Engineer: The target is a lipoyl-binding domain-containing protein from Actinomycetota: MAIDITVPDISGEPAEVYLSEWLVGVGDEVAEGASIAVIEADKAQVEIITPSAGRVVTLHAQPDDQIRVGQVIAVLESP

The starting binder is a nanobody, numbered sequentially along its chain: QVKLEESGGGSVQAGGSLRLSCAASGHIDSMEKMGWFRQVPGKEREGVARISVGDGSTWYADSVRDRFTISQDNAKNTVYLQMNSLKLEDTAIYYCTLRMLRRTGGISRVTVWGQGTQVTVSS

Modelled complex:
Amino acid sequence: MAIDITVPDISGEPAEVYLSEWLVGVGDEVAEGASIAVIEADKAQVEIITPSAGRVVTLHAQPDDQIRVGQVIAVLESP
Amino acid sequence: QVKLEESGGGSVQAGGSLRLSCAASGHIDSMEKMGWFRQVPGKEREGVARISVGDGSTWYADSVRDRFTISQDNAKNTVYLQMNSLKLEDTAIYYCTLRMLRRTGGISRVTVWGQGTQVTVSS
């Protein structure tokens, strides 16, 4: 029932990756395909897209936090 | 890895023209948009022009509208920026951008940019 949102592989290089902003907040309902976060690396910006509809339960990082590929940064609950 | 190669920058007198090119190479999946932004030292970067790869629709910053034209060659994953009637304030580093949808390890929308090409306009 829980959906883990993980940091995708951006470049394949060991690059510093940072959470830039959340596009959603705890308690928000999101549709499949919605953009939920923006992350930044050297010369790239990535919008993370939810694979399914759900409700945002937890946000595990704050803007400007350094994050890693594979890190769970949000949890959604499916309907 | 996706790479963007900008070319065509250089020095020109005010009122002159330059044409920038940007070729995208590497693993490019679903290309959505290409475009240009510029940065003057000490200032925030500024969007210049964008083109949607699918339908060819364009956007221009007000400061360059009617002087700059963006175009694309989809067969070569290349965009061009024709810059006419250049002004001193157009002096900047110009960066090519590519926006694509990526489906590896989930779905993400990725924007990348290149190393930039210098445009210098003198009187």

How does it sit?

Analyst: Its CDR3 runs alongside a target strand. Binder residues I107, R109, T111 and framework W113 form backbone hydrogen bonds with target I49, E47, Q45 and K43, respectively. Binder V110 rests against target V46, and binder R99 forms a salt bridge with target E47. All structures and outcomes here are computed, with no affinity measured.

Engineer: The first round is S108R. This CDR3 serine grazes target V46, E47 and I49.

Analyst: Predicted binding is greatly reduced, and the binder has no reliable placement. A long, charged arginine probably fits poorly in this largely nonpolar spot.

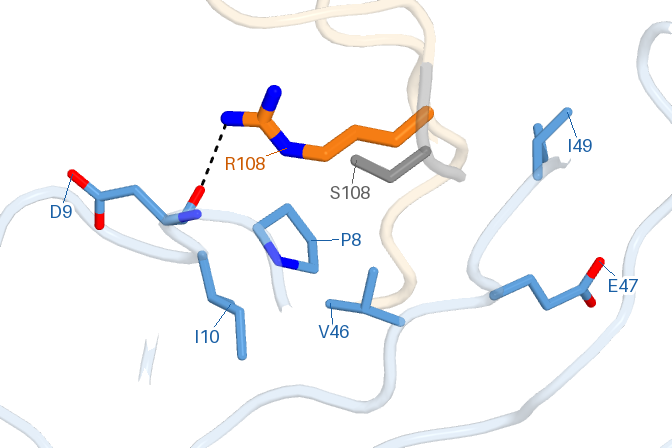
S108R near target P8, D9, I10, V46, E47 and I49, with the old side chain gray, the new one orange and target residues blue. These views use one predicted model apiece and draw its polar contacts as dashes; a bond that most other predictions lack is treated as absent in the text.

Engineer: What about S108A at the same serine?

Analyst: That is predicted to be helpful and becomes the current lead. Alanine keeps the light contacts and also brushes target P8, while binder R102 and V112 settle against target I10 and A44. Dropping the hydroxyl likely suits these nonpolar surroundings without adding bulk.

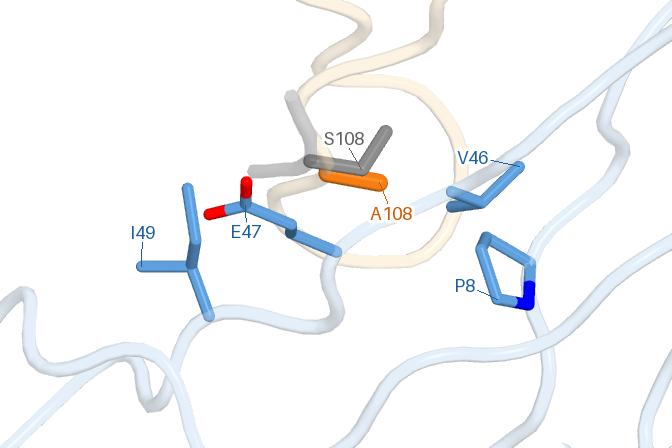
S108A with target P8, V46, E47 and I49.

Engineer: Next is L101I, in CDR3, where leucine just reaches target I49.

Analyst: It is a far poorer predicted binder. Isoleucine still grazes I49, and binder R109 gains polar contacts with target S35 and E47, but binder V112 and W113 lose packing against target A44 and K43. Branching nearer the backbone may shift the loop.

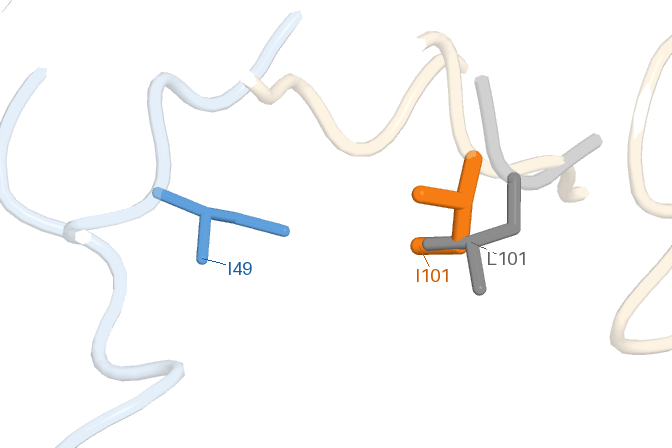
L101I beside target I49.

Engineer: And I107E with V112Y, both in CDR3? I107 lies against target I49, and V112 against A44.

Analyst: The pair is predicted to destabilize the complex severely. E107 keeps the backbone bond and touches target I49 and P51, while Y112 hydrogen-bonds to the target's I10 backbone. However, binder W113 loses packing with target K43 and A44, as does Q115 with K43. Either a charge on a nonpolar patch or the bulky tyrosine could be responsible.

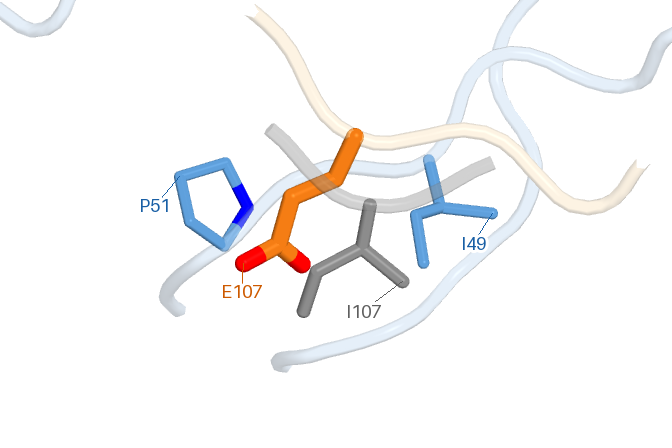
I107E with target I49 and P51.

Engineer: Now S30N and V110I. S30, in CDR1, has no steady target contact, and V110 meets target V46.

Analyst: Predicted binding is improved, making this the current lead. N30 stays off the target, and I110 still rests on V46, though the packing gained by binder R102 and V112 disappears. Isoleucine may cover V46 better, but neither mutation is tested alone.

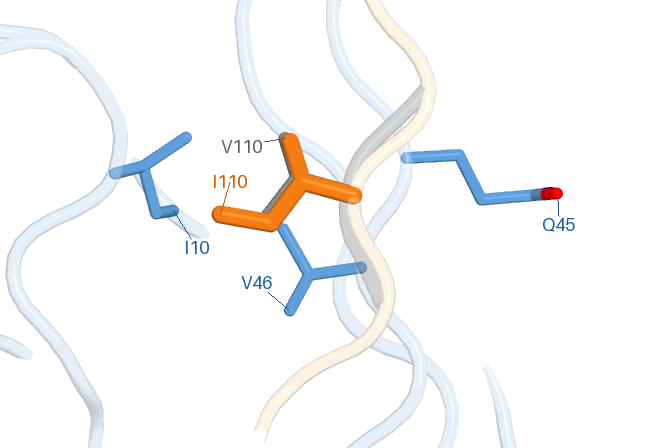
V110I with target I10, Q45 and V46.

Engineer: What does I28T do? That CDR1 isoleucine makes no lasting target contact.

Analyst: It is predicted to be very harmful. Threonine makes none either, yet binder W113 loses its packing against target K43, A44 and Q45. I28 may support the binder's own structure, so the effect could be indirect.

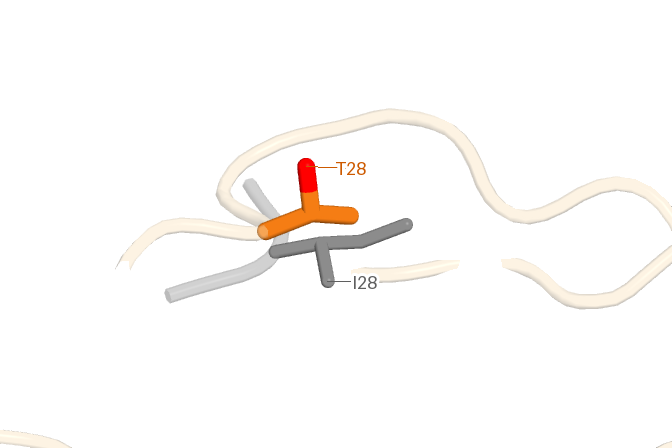
I28T, with no target residue close enough to draw.

Engineer: Then come R102K and G105E in CDR3. R102 hydrogen-bonds to the backbone of target D9 and I10, and G105 skims target T6.

Analyst: Together they reduce predicted binding. K102 keeps only the D9 bond, and E105 has no steady contact. The lost bond or lost glycine flexibility might matter, but this round cannot separate them.

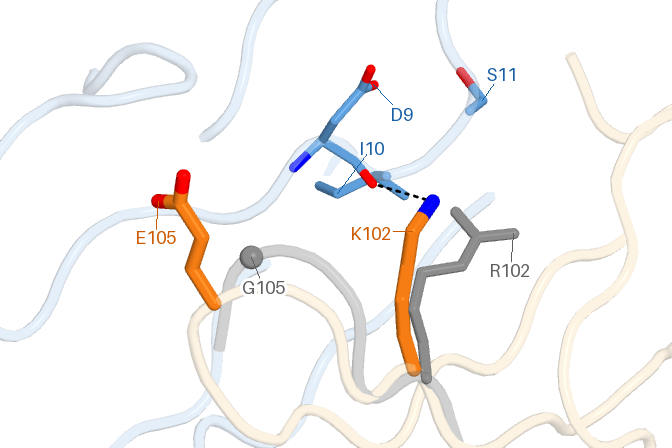
R102K and G105E with target D9, I10 and S11.

Engineer: How about R102T, A108Y, I110V and T111S? In the current lead, these positions contact the target's D9–I10 backbone, P8, V46 and the Q45 backbone, respectively.

Analyst: This is a poorer predicted binder. T102 loses its hold on the target, while Y108 spreads over target P8, V46 and I48. V110 and S111 retain their positions' contacts. The tyrosine's extra contact evidently does not secure a gain, though no single mutation can be blamed.

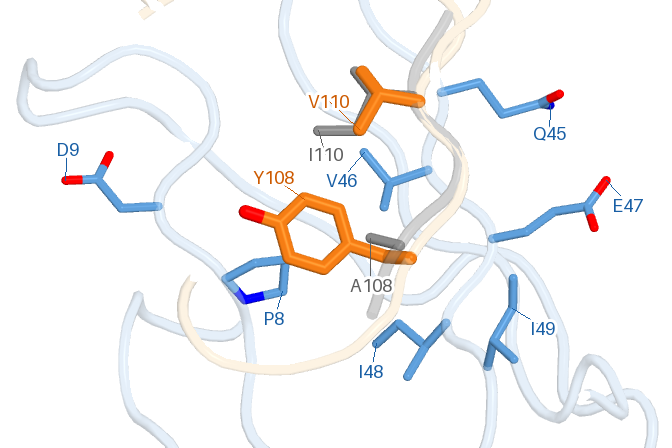
A108Y and I110V with target P8, D9 and Q45 through I49.

Engineer: And R102Q alone, replacing the arginine that bonds to target D9 and I10?

Analyst: It is predicted to be harmless, and the current lead stays. Glutamine keeps the D9 backbone bond. Binder Q1 loses a backbone bond to target S11, which binder V2 now touches. The positive charge and I10 bond seem dispensable, so losing that bond is a weak explanation for the R102K and G105E result.

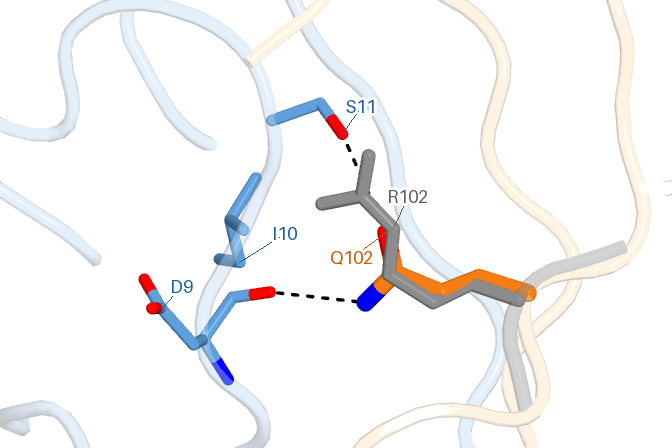
R102Q with target D9, I10 and S11.

Engineer: Next, A108W with R109G. A108 sits against target P8, while R109 pairs with the E47 backbone and leans on I49.

Analyst: Predicted binding is sharply reduced, with no dependable pose. Tryptophan may crowd the site, while glycine removes the side chain covering I49 and could loosen the strand.

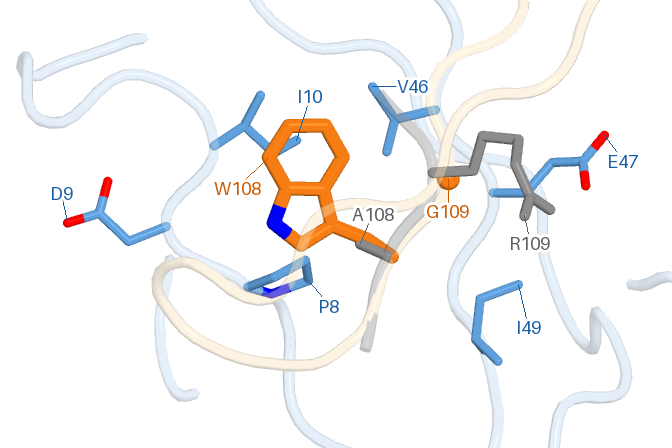
A108W and R109G with target P8, D9, I10, V46, E47 and I49.

Engineer: What about S57R, at a CDR2 serine with no steady target contact?

Analyst: Predicted binding is essentially unchanged, so it is not kept. Arginine also stays clear of the target, which probably explains the tolerance, although binder V112 regains contact with target A44.

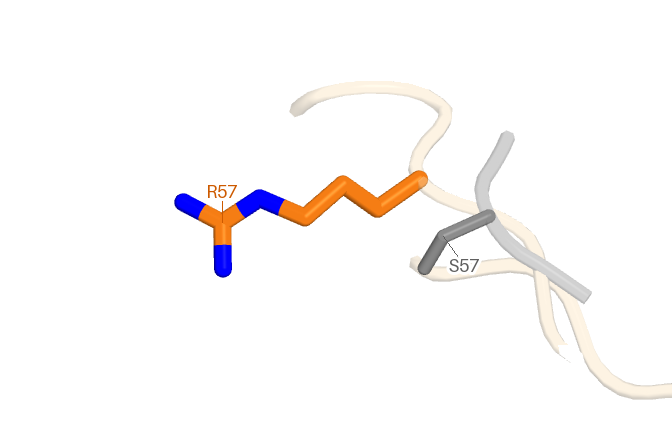
S57R, with no target residue near enough to show.

Engineer: Now L101T, I107T, A108S and T111I. L101 grazes target I49, I107 covers I49 and P51, A108 meets P8, and T111 pairs with Q45.

Analyst: The set is predicted to destabilize the complex greatly, and its placement is uncertain. Making several nonpolar contacts more polar is a plausible cause. A108S also undoes an earlier gain.

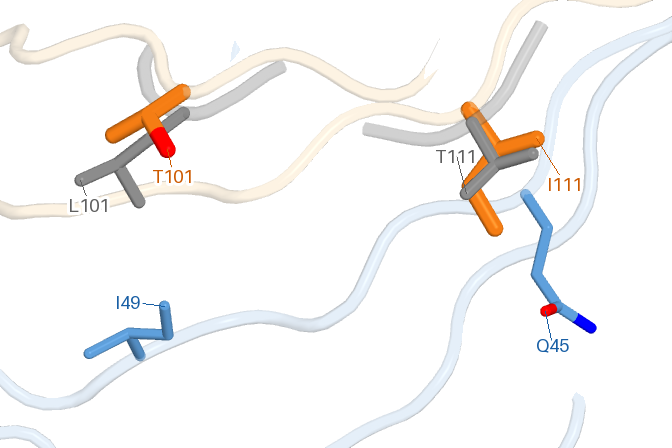
T111I and L101T overlaid on the earlier design's pose, with target Q45 and I49.

Engineer: And A108G with R109K? The alanine touches target P8, and the arginine contacts E47 and I49.

Analyst: These are predicted to be very harmful, again leaving no trustworthy pose. Lysine preserves the charge but lacks arginine's broad, flat tip. Glycine removes the methyl facing P8 and adds flexibility. Either could matter.

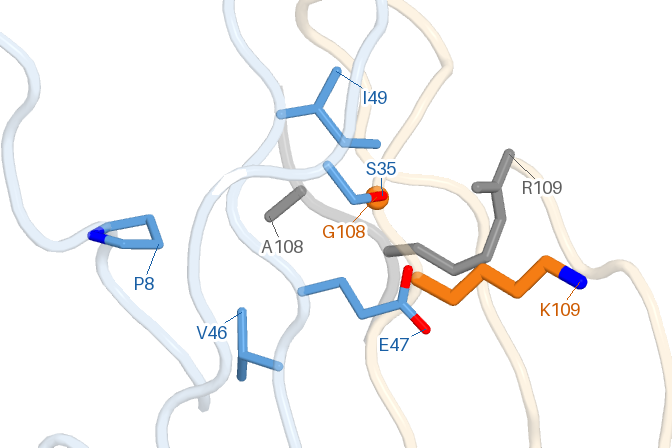
R109K and A108G overlaid on the earlier design's pose, with target P8, S35, V46, E47 and I49.

Engineer: What of K33R, S52D, R102Q and T111D? K33 in CDR1 and S52 in CDR2 have no steady target contact. R102 bonds to target D9 and I10, and T111 to Q45.

Analyst: This is a better predicted binder and becomes the current lead. R33 and D52 remain off the target, Q102 bonds to D9, and D111 keeps the Q45 backbone bond. Binder Q1 loses its backbone bond to target S11. The contacts do not explain the gain, and R102Q alone makes little difference.

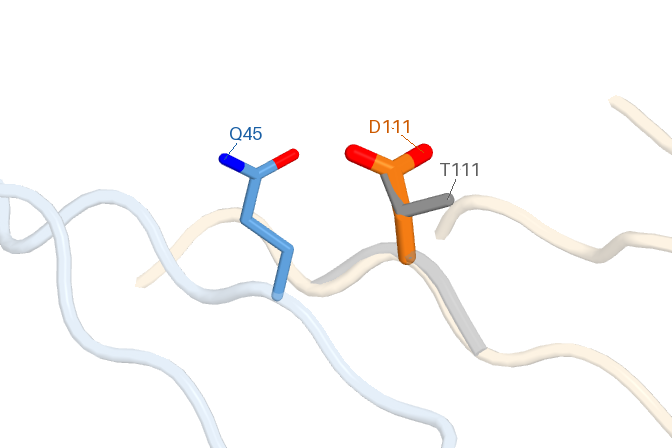
T111D beside target Q45.

Engineer: Next are R99I, Q102N, R109W and I110F. CDR3's R99 now lacks steady target contact. Q102 bonds to target D9, R109 contacts E47 and I49, and I110 meets V46.

Analyst: Predicted binding is drastically reduced, and no pose is convincing. Large rings on neighboring strand positions may disrupt the pairing, though the other mutations could contribute.

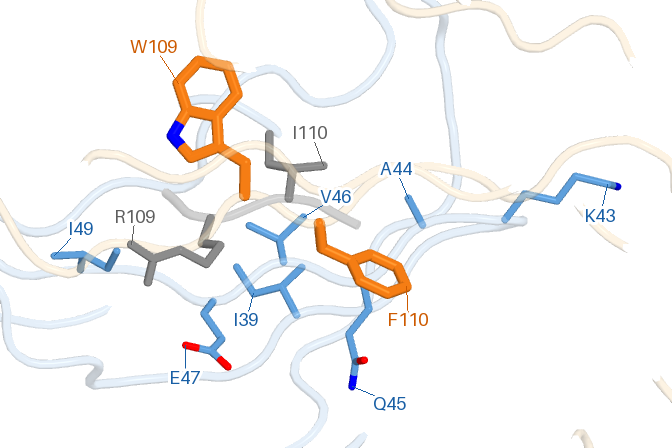
R109W and I110F overlaid on the earlier design's pose, with target I39, K43 through E47, and I49.

Engineer: How do R99Y and G105S fare? R99 has no lasting partner on the target, and G105 skims T6.

Analyst: They make a much poorer predicted binder. Y99 has no steady contact, and S105 brushes target P8 and D9 instead. Such small contact changes explain little, so altered CDR3 shape is only a possibility.

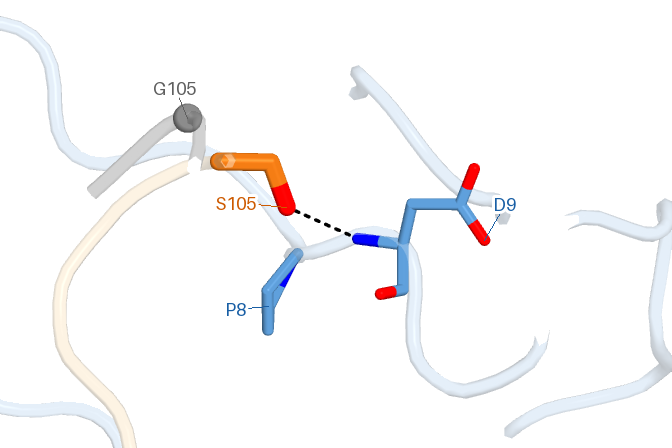
G105S with target P8 and D9.

Engineer: And R109S with D111S? The old residues pair with the backbone of target E47 and Q45, and R109 also covers I49.

Analyst: The combination is predicted to be highly harmful, with no reliable docking. Serine can make the same backbone bonds, which suggests that side chains matter here too, perhaps through arginine's reach across I49.

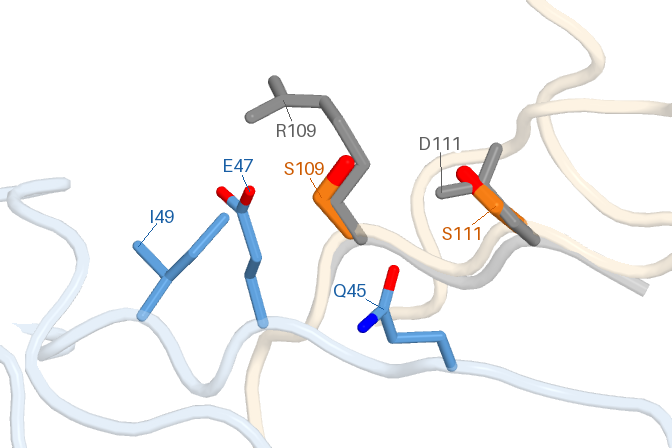
R109S and D111S with target Q45, E47 and I49.

Engineer: Then A108W, R109L, D111Y and V112K. A108 lightly contacts target P8 and V46 through I49, R109 holds E47 and I49, D111 pairs with Q45, and V112 grazes K43 and A44.

Analyst: They are predicted to destabilize the complex strongly. The backbone bonds at 109 and 111 survive, W108 presses against target P8, I10 and V46, and K112 meets A44. L109 lies against E47 but no longer covers I49. That loss or strain from the tryptophan may contribute.

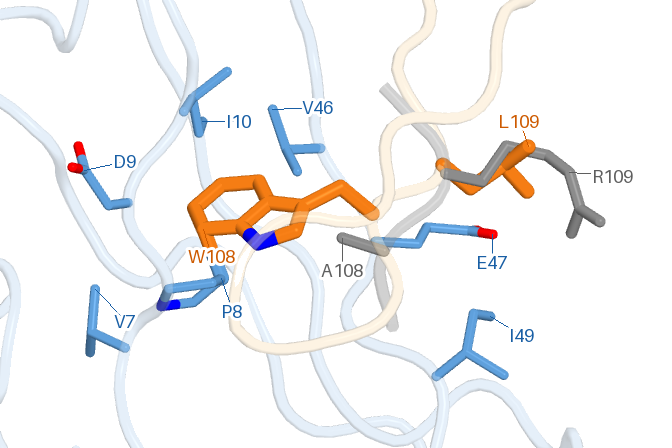
A108W and R109L with target V7 through I10, V46, E47 and I49.

Engineer: Which design is best overall?

Analyst: The one carrying S30N, K33R, S52D, R102Q, S108A, V110I and T111D. It is a far better predicted binder than the start, with a confidently modelled interface: QVKLEESGGGSVQAGGSLRLSCAASGHIDNMERMGWFRQVPGKEREGVARIDVGDGSTWYADSVRDRFTISQDNAKNTVYLQMNSLKLEDTAIYYCTLRMLQRTGGIARIDVWGQGTQVTVSS

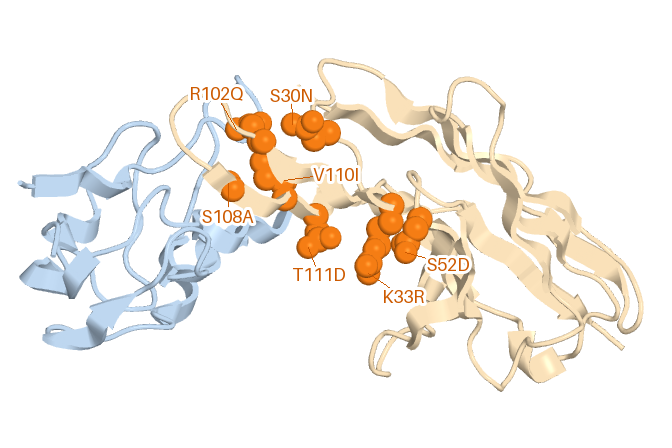
The final complex, with the target pale blue, the binder pale orange and side chains that differ from the start as orange spheres.

Engineer: So what does this target want from a binder?

Analyst: The predictions favor a strand pairing binder positions 107, 109, 111 and 113 with target I49, E47, Q45 and K43. Along it, they favor I107 against target I49 and P51, a small nonpolar alanine at 108, arginine at 109 across I49, and an aliphatic residue at 110 against V46. Aspartate is accommodated at 111, where the contact is through the backbone. Binder W113 covers target K43 through Q45, with Q115 also holding K43. At 102, arginine or glutamine can supply the bond to target D9.

They argue against arginine at 108 and against L101I or I28T, even though those last two positions make little or no contact. Aromatic residues at 108 and replacements of R99, G105, I107 or R109 also look risky, but that evidence comes only from combined mutations.